# Shaping a minibinder against carboxymuconolactone decarboxylase

An arginine on a proline-rich loop marks this site on carboxymuconolactone decarboxylase from Alphaproteobacteria. Beside the loop, helices present both hydrophobic and charged side chains. All structures and binding outcomes described here came from computational prediction, not experiment.

Target sequence: MHLNTPRITALTDAALTPEQRQALAPVTAPNRPVLNIFRTFAHAPEALTRFLSWGNYILRGNSLAPREREIVILRTGYLCRSGYEWTQHVEIVRRGGMGDAEIAAIKTGAEAPGWSAADAALIRACDDLHERQFVSEPVWAALKAHFSERQCMDVVFTVGQYTQVSMMLNTFGVQLDEGQKLDPDLDARG

Starting binder, 90 residues: SNEEELEELRSQLEEVVNNLLEKGEIDEDDADKYRNGFERLADTGDEEIQFELKKIGNEFKLEDVDSLEDLEDFFDELIDEFPEIFGKEV

A model of the two together, with the target as the first chain:
């Protein structure tokens, strides 16, 4: 669900308290505006600080390879119906060379043709976690056949993080950043 | 050494930023954004990130940068390479 207007507005620079400005510093860059998600989360600056620390682990410390990590993020965002999360991460994977057919296959799921057994296991784990909050025994066995124990843990951490991110984006009505367009399949408005 | 090369780049960036401040081409808020942006890459503790920072800094010949446009181009390249560190990735 993508709300037409925010429930929690993205803070402007003029509205920031010193505490909020400090919490946003790690995501403030020259030449670029701060993303709407962070300007929204800055209403809770202590939470934003810890969110950024944990988010950095998920994006930079993850034991999954970047492609595998992004498959999990994209599948999770699609299942959670978060057009914002999907849009952000499609841009990332396209810069990494992922083609339109593979991106569409993430929407289709594990039954799409062309997935390796390892990739299909990742997607099935996302589906299990989304539907059941538990990875079924056959899917867990498939993950362990292809991934280390640490990598299997990181699948669950990644799904959990982007499930929370998706719930927040949808519920708070975080609007897309300038120049972005929603995927038509994730354009349900409220 | 890695630490010596990073310190050299840090010094080069500080010189560029201070020169642009003195010329009035940027204000202190802008200068802080450039300094903080550099330090996020330099202080990560991730050797791969530090390697890429040094590579890009050398390719841009940071010691020769004397215009705001060149400094902006340098940071555009860094931001494109490391969007998650600059908060352009969630």
């Amino acid at each position: 669900m993508h709300l037409n207007t925010p429930r929690i507005t993205a803070l402007t620079d003029a509205a920031l308290t010193p505490e909020q400005r400090q919490a946003l510093a790690p995501v403030t860059a020259p030449n670029r505006p701060v993303l709407n998600i962070f300007r929204t989360f800055a209403h809770a600056p202590e939470a934003l600080t810890r969110f950024l620390s944990w988010g950095n682990y998920i994006l930079r410390g993850n034991s999954l390879a970047p492609r595998e990590r992004e498959i999990v993020i994209l599948r999770t965002g699609y299942l959670c119906r978060s057009g914002y999360e999907w849009t952000q991460h499609v841009e990332i994977v396209r810069r990494g060379g992922m083609g339109d057919a593979e991106i569409a296959a993430i929407k289709t799921g594990a039954e799409a043709p062309g997935w390796s057994a390892a990739d299909a296991a990742l997607i099935r784990a996302c589906d299990d976690l989304h539907e059941r909050q538990f990875v079924s025994e056959p899917v867990w066995a498939a993950l362990k056949a292809h991934f280390s124990e640490r990598q299997c843990m990181d699948v669950v951490f990644t799904v959990g993080q982007y499930t929370q991110v998706s719930m927040m984006l949808n519920t708070f009505g975080v609007q897309l950043d300038e120049g972005q367009k929603l995927d038509p399949d994730l354009d349900a408005r409220g | 050494s890695n630490e010596e090369e990073l310190e050299e780049l840090r010094s080069q960036l500080e010189e560029v930023v201070n020169n642009l401040l003195e010329k009035g081409e940027i204000d202190e808020d802008d200068a802080d954004k450039y300094r903080n942006g550099f330090e996020r890459l330099a202080d990560t503790g991730d050797e791969e990130i530090q390697f890429e920072l040094k590579k890009i800094g050398n390719e841009f010949k940071l010691e020769d940068v004397d215009s705001l446009e060149d400094l902006e181009d340098f940071f555009d390249e860094l931001i494109d390479e490391f969007p998650e560190i600059f908060g352009k990735e969630v």

The binder's second and fourth helices met the target's loop around Pro30, Asn31 and Arg32, while its C-terminal tail reached the target's helices. Each variant carried substitutions in the incumbent, the best binder so far, and was compared with it.

## 1. Val90→Trp

The binder's last residue, Val90, rested against target Ile37 and hydrogen-bonded through its backbone to target His89 and Tyr162. Tryptophan was predicted to be severely damaging. No reliable binding mode emerged, perhaps because the indole was too bulky for this spot.

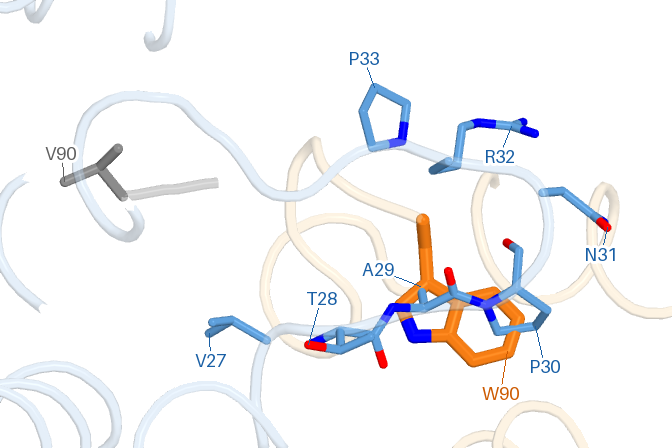
Val90→Trp overlaid on the earlier pose, with the old side chain gray, the new one orange and target residues Val27 to Pro33 blue. Only one of the repeated predictions is pictured each time, with dashes for its possible hydrogen bonds; a bond that most other predictions lack is treated as absent in the text.

## 2. Glu72→Ser + Phe86→Leu

On the binder's fourth helix, Glu72 touched target Asn31 and made a backbone hydrogen bond to it; in the tail, Phe86 lay on target Ala29. The pair brought a large predicted loss. The model could not place the binder with confidence, and neither substitution could be blamed individually.

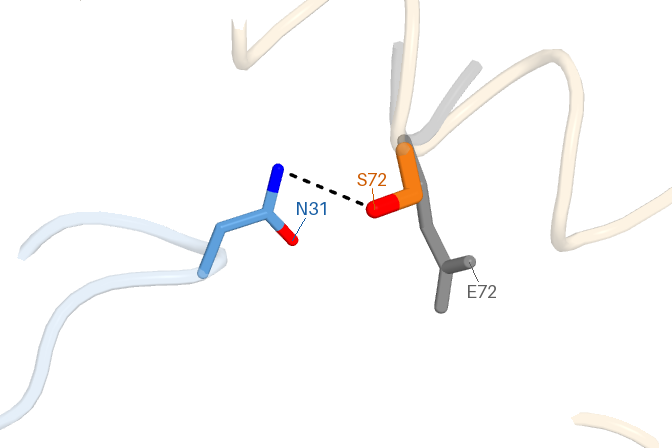
Glu72→Ser beside target Asn31.

## 3. Arg40→Phe + Glu84→Ile

Arg40, on the binder's second helix, hydrogen-bonded to the backbone of target Pro26 and Thr28, while the tail's Glu84 formed a salt bridge with target Arg60. This variant was predicted to bind far more weakly. Its pose was uncertain. Neither new side chain could make those polar interactions, but their separate costs remained unknown.

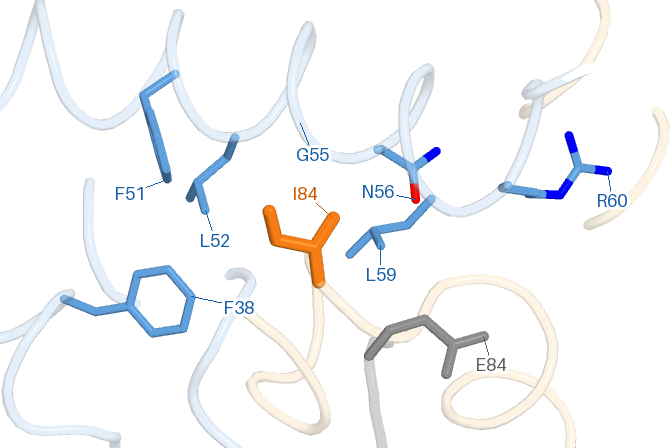
Glu84→Ile with target Phe51, Leu59, Arg60 and nearby residues.

## 4. Asp76→Ser + Glu84→Asp

Asp76, on the binder's fourth helix, hydrogen-bonded to target Asn31 and formed a salt bridge with target Arg32; Glu84 paired with target Arg60. Together, the substitutions were predicted to be tolerated, without displacing the incumbent. Ser76 hydrogen-bonded to Arg32, and Asp84 kept the salt bridge while touching target Leu59. Both arginines retained polar partners, which may explain the tie.

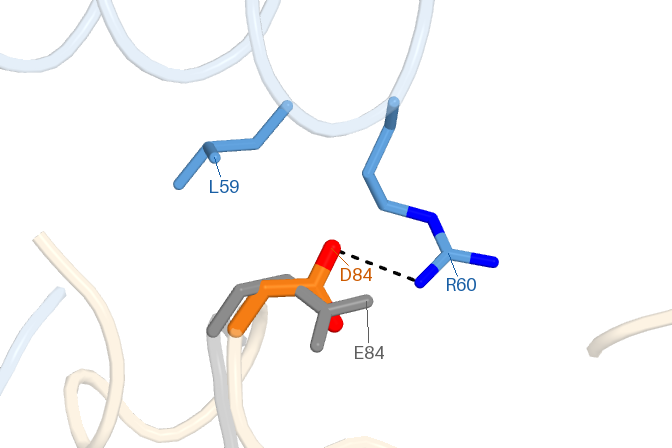
Glu84→Asp next to target Leu59 and Arg60.

## 5. Asp76→His

Here binder Asp76, the partner of target Asn31 and Arg32, was replaced alone. Histidine was predicted to destabilize the complex greatly. No dependable pose was found; a bulkier, largely neutral ring probably made a poor partner for the arginine.

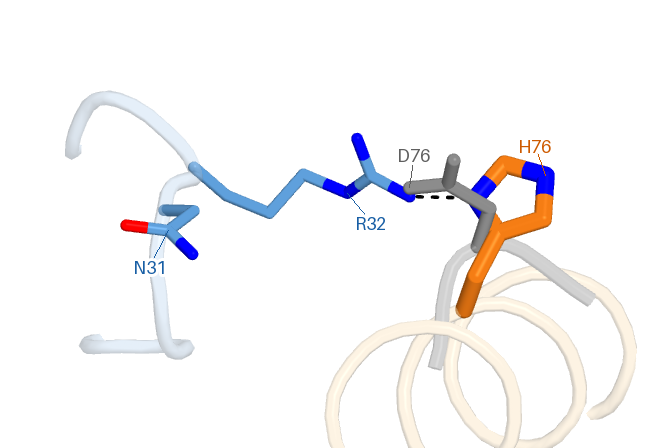
Asp76→His near target Asn31 and Arg32.

## 6. Gly87→Trp

Gly87, in the binder's tail, only grazed target Val27, Leu35 and Phe38. Predicted binding was essentially unchanged with tryptophan, and the incumbent stayed. The indole lay against target Val27, Phe38, Leu52, Gly55, Asn56 and Leu59, and binder Glu89 gained a salt bridge with target Arg95. Losing glycine's flexibility may have offset the added packing.

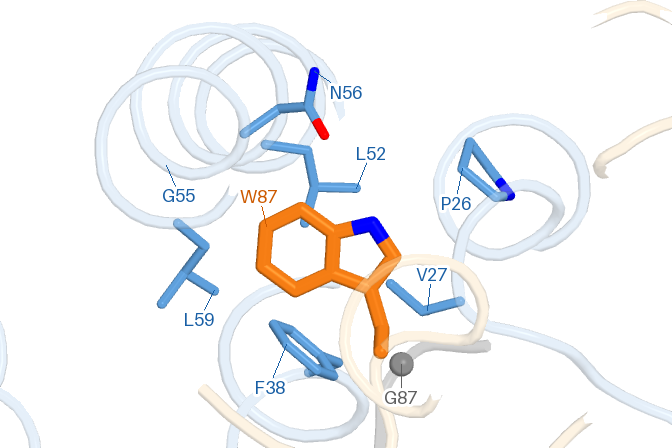
Gly87→Trp among target Val27, Phe38, Leu52, Asn56 and Leu59.

## 7. Gly87→His

The same binder glycine, lightly touching target Val27, Leu35 and Phe38, became histidine. A predicted loss followed. The pose was unreliable, but histidine may have restricted the backbone without tryptophan's compensating hydrophobic surface.

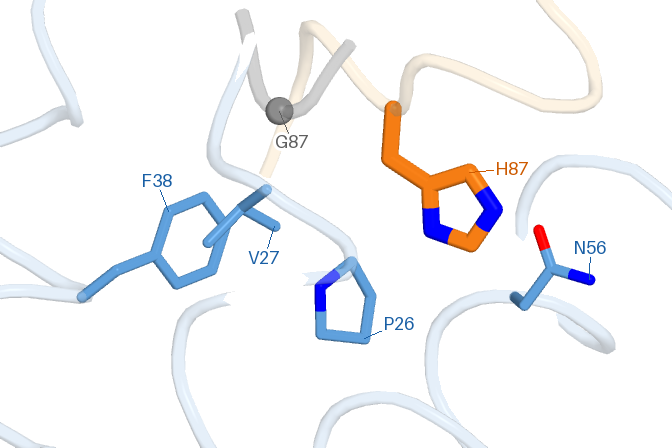
Gly87→His with target Pro26, Val27, Phe38 and Asn56.

## 8. Val90→Asp

Binder Val90, seated against target Ile37, was exchanged for an acid. The predicted damage was severe. The binder had no convincing placement, plausibly because this mostly nonpolar setting disfavored a charged side chain. Together with the tryptophan result, this suggested a preference for something compact and hydrophobic.

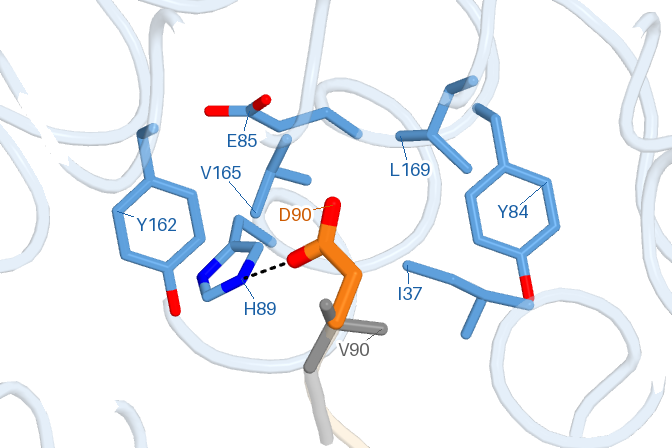
Val90→Asp amid target Ile37, His89, Tyr162 and Val165.

## 9. Lys88→Arg

In the binder's tail, Lys88 lay along target Arg32 and hydrogen-bonded to the backbone of target Pro33. Arginine was predicted to be advantageous, and this variant became the incumbent. Arg88 kept both interactions and also reached target Leu35. Its charge sat close to Arg32, but flat guanidinium groups can stack and offer several hydrogen-bond donors, which may have outweighed the repulsion.

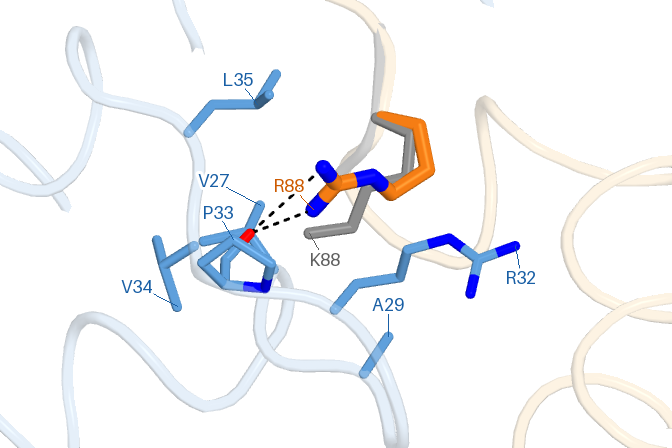
Lys88→Arg alongside target Arg32, Pro33 and Leu35.

## 10. Asp76→Leu

Binder Asp76 still engaged target Asn31 and Arg32 in the new incumbent. With leucine there, the binder was predicted to bind more weakly. Leu76 scarcely reached Arg32, and binder Ile79 and Asp80 also lost hold of that arginine. A nonpolar side chain apparently could not replace aspartate's polar bonds.

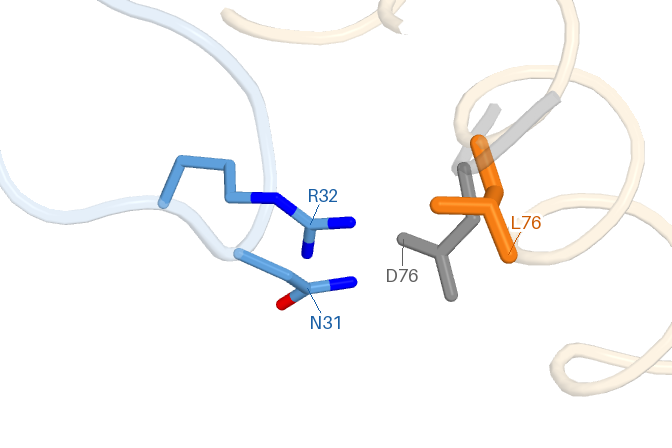
Asp76→Leu facing target Asn31 and Arg32.

## 11. Ile49→Asp

Ile49, on the binder's third helix, merely brushed target Arg60. Aspartate was predicted to be neutral and was not kept. It made no lasting target contact, so the position seemed peripheral. Elsewhere, binder Asp80 lost its salt bridge with target Arg32, while binder Arg40 and Ile85 gained contacts.

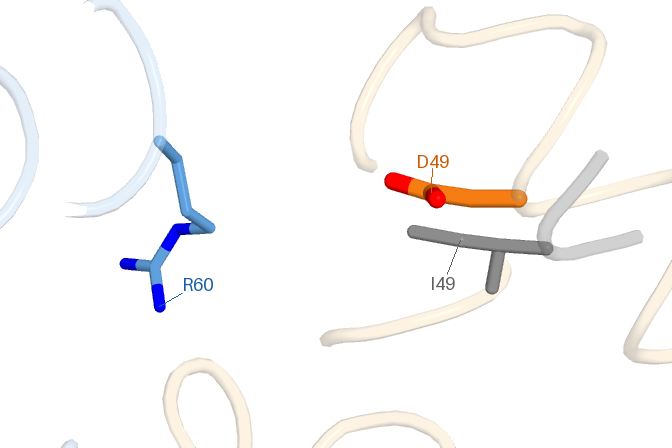
Ile49→Asp with target Arg60.

## 12. Phe75→Ile

From the binder's fourth helix, Phe75 leaned on target Pro30. Isoleucine was predicted to destabilize the complex. It still touched Pro30, but binder Asp76 lost its hydrogen bond to target Asn31, and binder Glu72 shifted its contacts there. Aromatic rings pair well with proline, and phenylalanine may have held the helix in register.

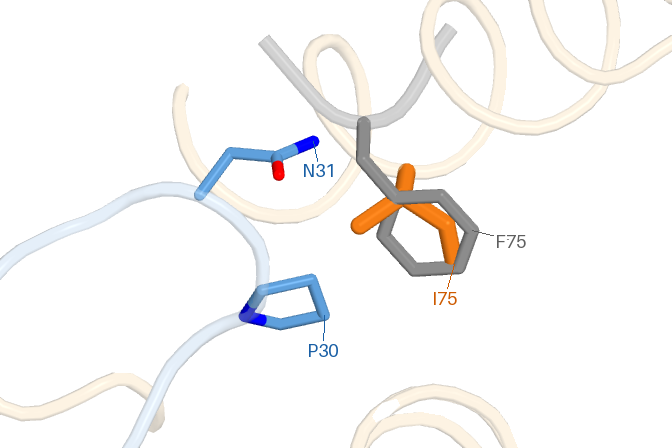
Phe75→Ile against target Pro30 and Asn31.

## 13. Pro83→Trp

Pro83, near the start of the binder's tail, touched target Arg95. Tryptophan produced a large predicted loss. No trustworthy pose remained to explain it, although either the added bulk or the loss of proline's rigidity could have misdirected the tail.

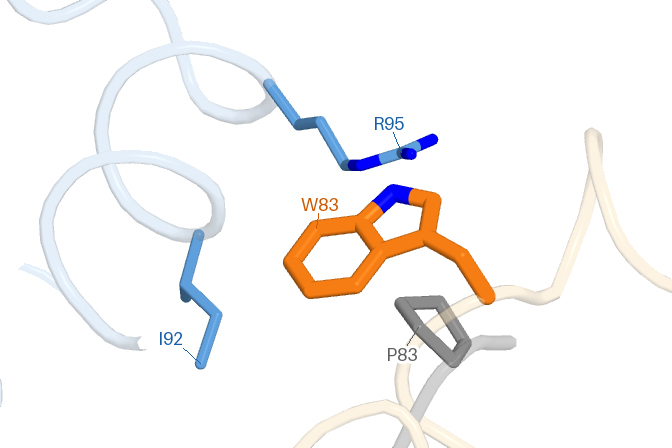
Pro83→Trp near target Ile92 and Arg95.

## 14. Arg88→Leu

Binder Arg88 contacted target Arg32 and Leu35 and hydrogen-bonded to the backbone of target Pro33. Leucine was predicted to be damaging. Of those contacts, it kept only the packing on Arg32. The like-charge pairing was gone, but so was the hydrogen bond that lysine and arginine had both supplied, which probably mattered more.

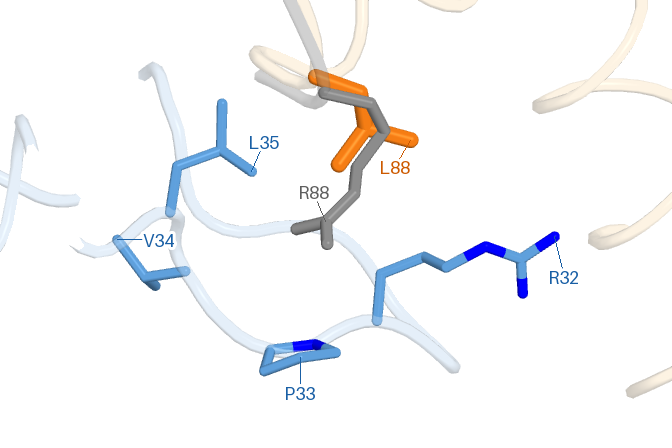
Arg88→Leu beside target Arg32, Pro33 and Leu35.

## 15. Glu89→Tyr

The binder's penultimate residue, Glu89, packed only against target Ile92. The tyrosine variant was predicted to bind more tightly and took over as incumbent, retaining Arg88. The ring spread across target Leu59, Gln88, His89 and Ile92. Binder Val90 also reached target Phe38 and Phe51, although Arg88 left target Leu35. Better seating of the tail's end was the likely benefit.

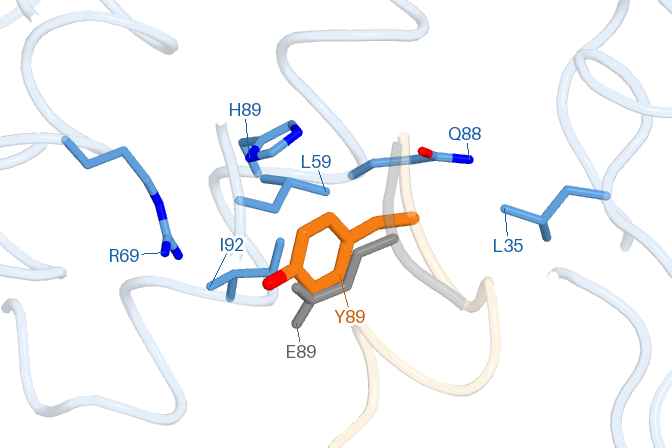
Glu89→Tyr among target Leu59, Gln88, His89 and Ile92.

## 16. Glu72→Lys + Glu84→Phe

In this incumbent, binder Glu72 touched target Asn31, and binder Glu84 lay against target Leu59 and Arg60. The combination gave a predicted gain, and both substitutions were carried forward. Lys72 made a backbone hydrogen bond to Asn31, while Phe84 extended its position's contacts to target Arg69 and Ile92. Binder Tyr89 traded target Leu59 and His89 for packing and a hydrogen bond with target Glu91. An aromatic ring suits such aliphatic and cationic neighbors, but neither substitution was tested alone.

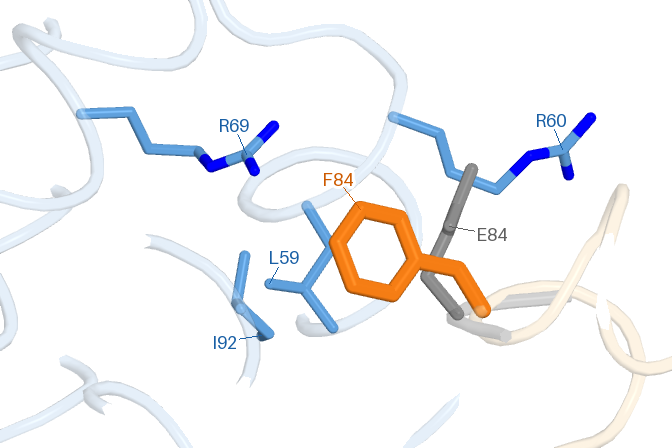
Glu84→Phe with target Leu59, Arg60, Arg69 and Ile92.

## 17. Lys72→Gly + Asp76→Lys

Binder Lys72 and Asp76 both held target Asn31, and Asp76 also paired with target Arg32. Replacing both was predicted to weaken binding sharply. Gly72 hardly met Asn31, Lys76 found no stable target contact, and binder Val90 lost touch with target Val165. Glycine may have loosened the helix and lysine may have repelled Arg32, though the effects could not be separated.

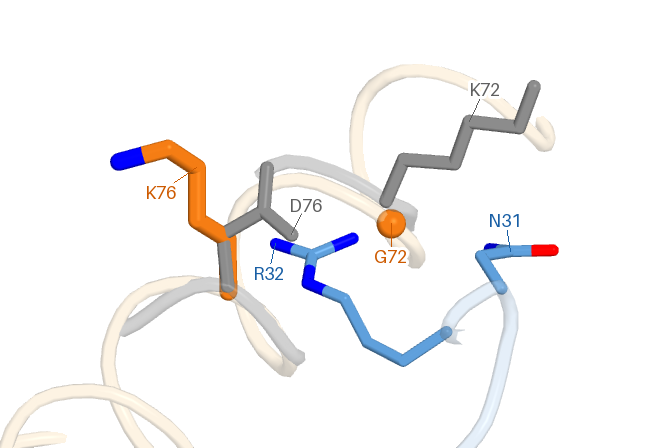
Lys72→Gly + Asp76→Lys opposite target Asn31 and Arg32.

## What the predictions favored

Variant 16 was the best overall, carrying Glu72→Lys + Glu84→Phe + Lys88→Arg + Glu89→Tyr. It was predicted to bind far more tightly than the starting design, with a confidently modelled interface.

Final binder: SNEEELEELRSQLEEVVNNLLEKGEIDEDDADKYRNGFERLADTGDEEIQFELKKIGNEFKLEDVDSLEDLKDFFDELIDEFPFIFGRYV

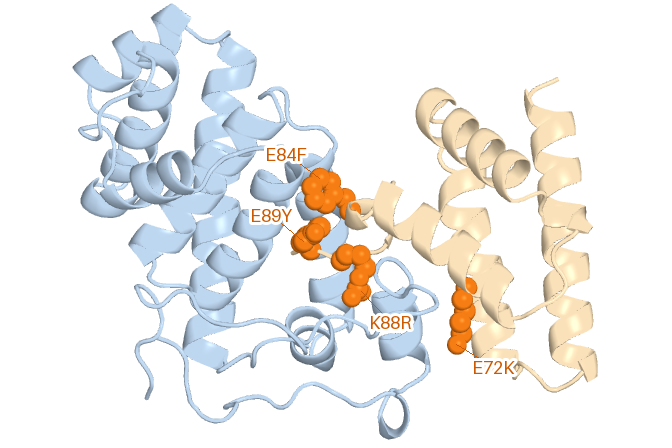
The final complex, with the target pale blue, the binder pale orange and side chains that differ from the start as orange spheres.

At the target's loop, the predictions favored an aromatic ring at binder position 75 against Pro30, a small polar residue at 76 facing Arg32, and arginine at 88 bonding to the Pro33 backbone. Binder Lys33, Tyr34, Arg40, Lys72 and Phe86 also held this loop, although their individual contributions were not isolated.

At the target's helices, they favored tyrosine at binder position 89 against Ile92 and a compact hydrophobe at 90 among Ile37, Phe38, Phe51 and Val165. Phenylalanine at 84 was favored in company with Lys72.

The choices to avoid, by these predictions, were histidine or leucine at binder position 76, glycine at 72 with lysine at 76, isoleucine at 75, histidine at 87, leucine at 88, tryptophan at 83 or 90, and aspartate at 90. Extra contacts alone, as with binder Trp87, did not ensure a predicted gain.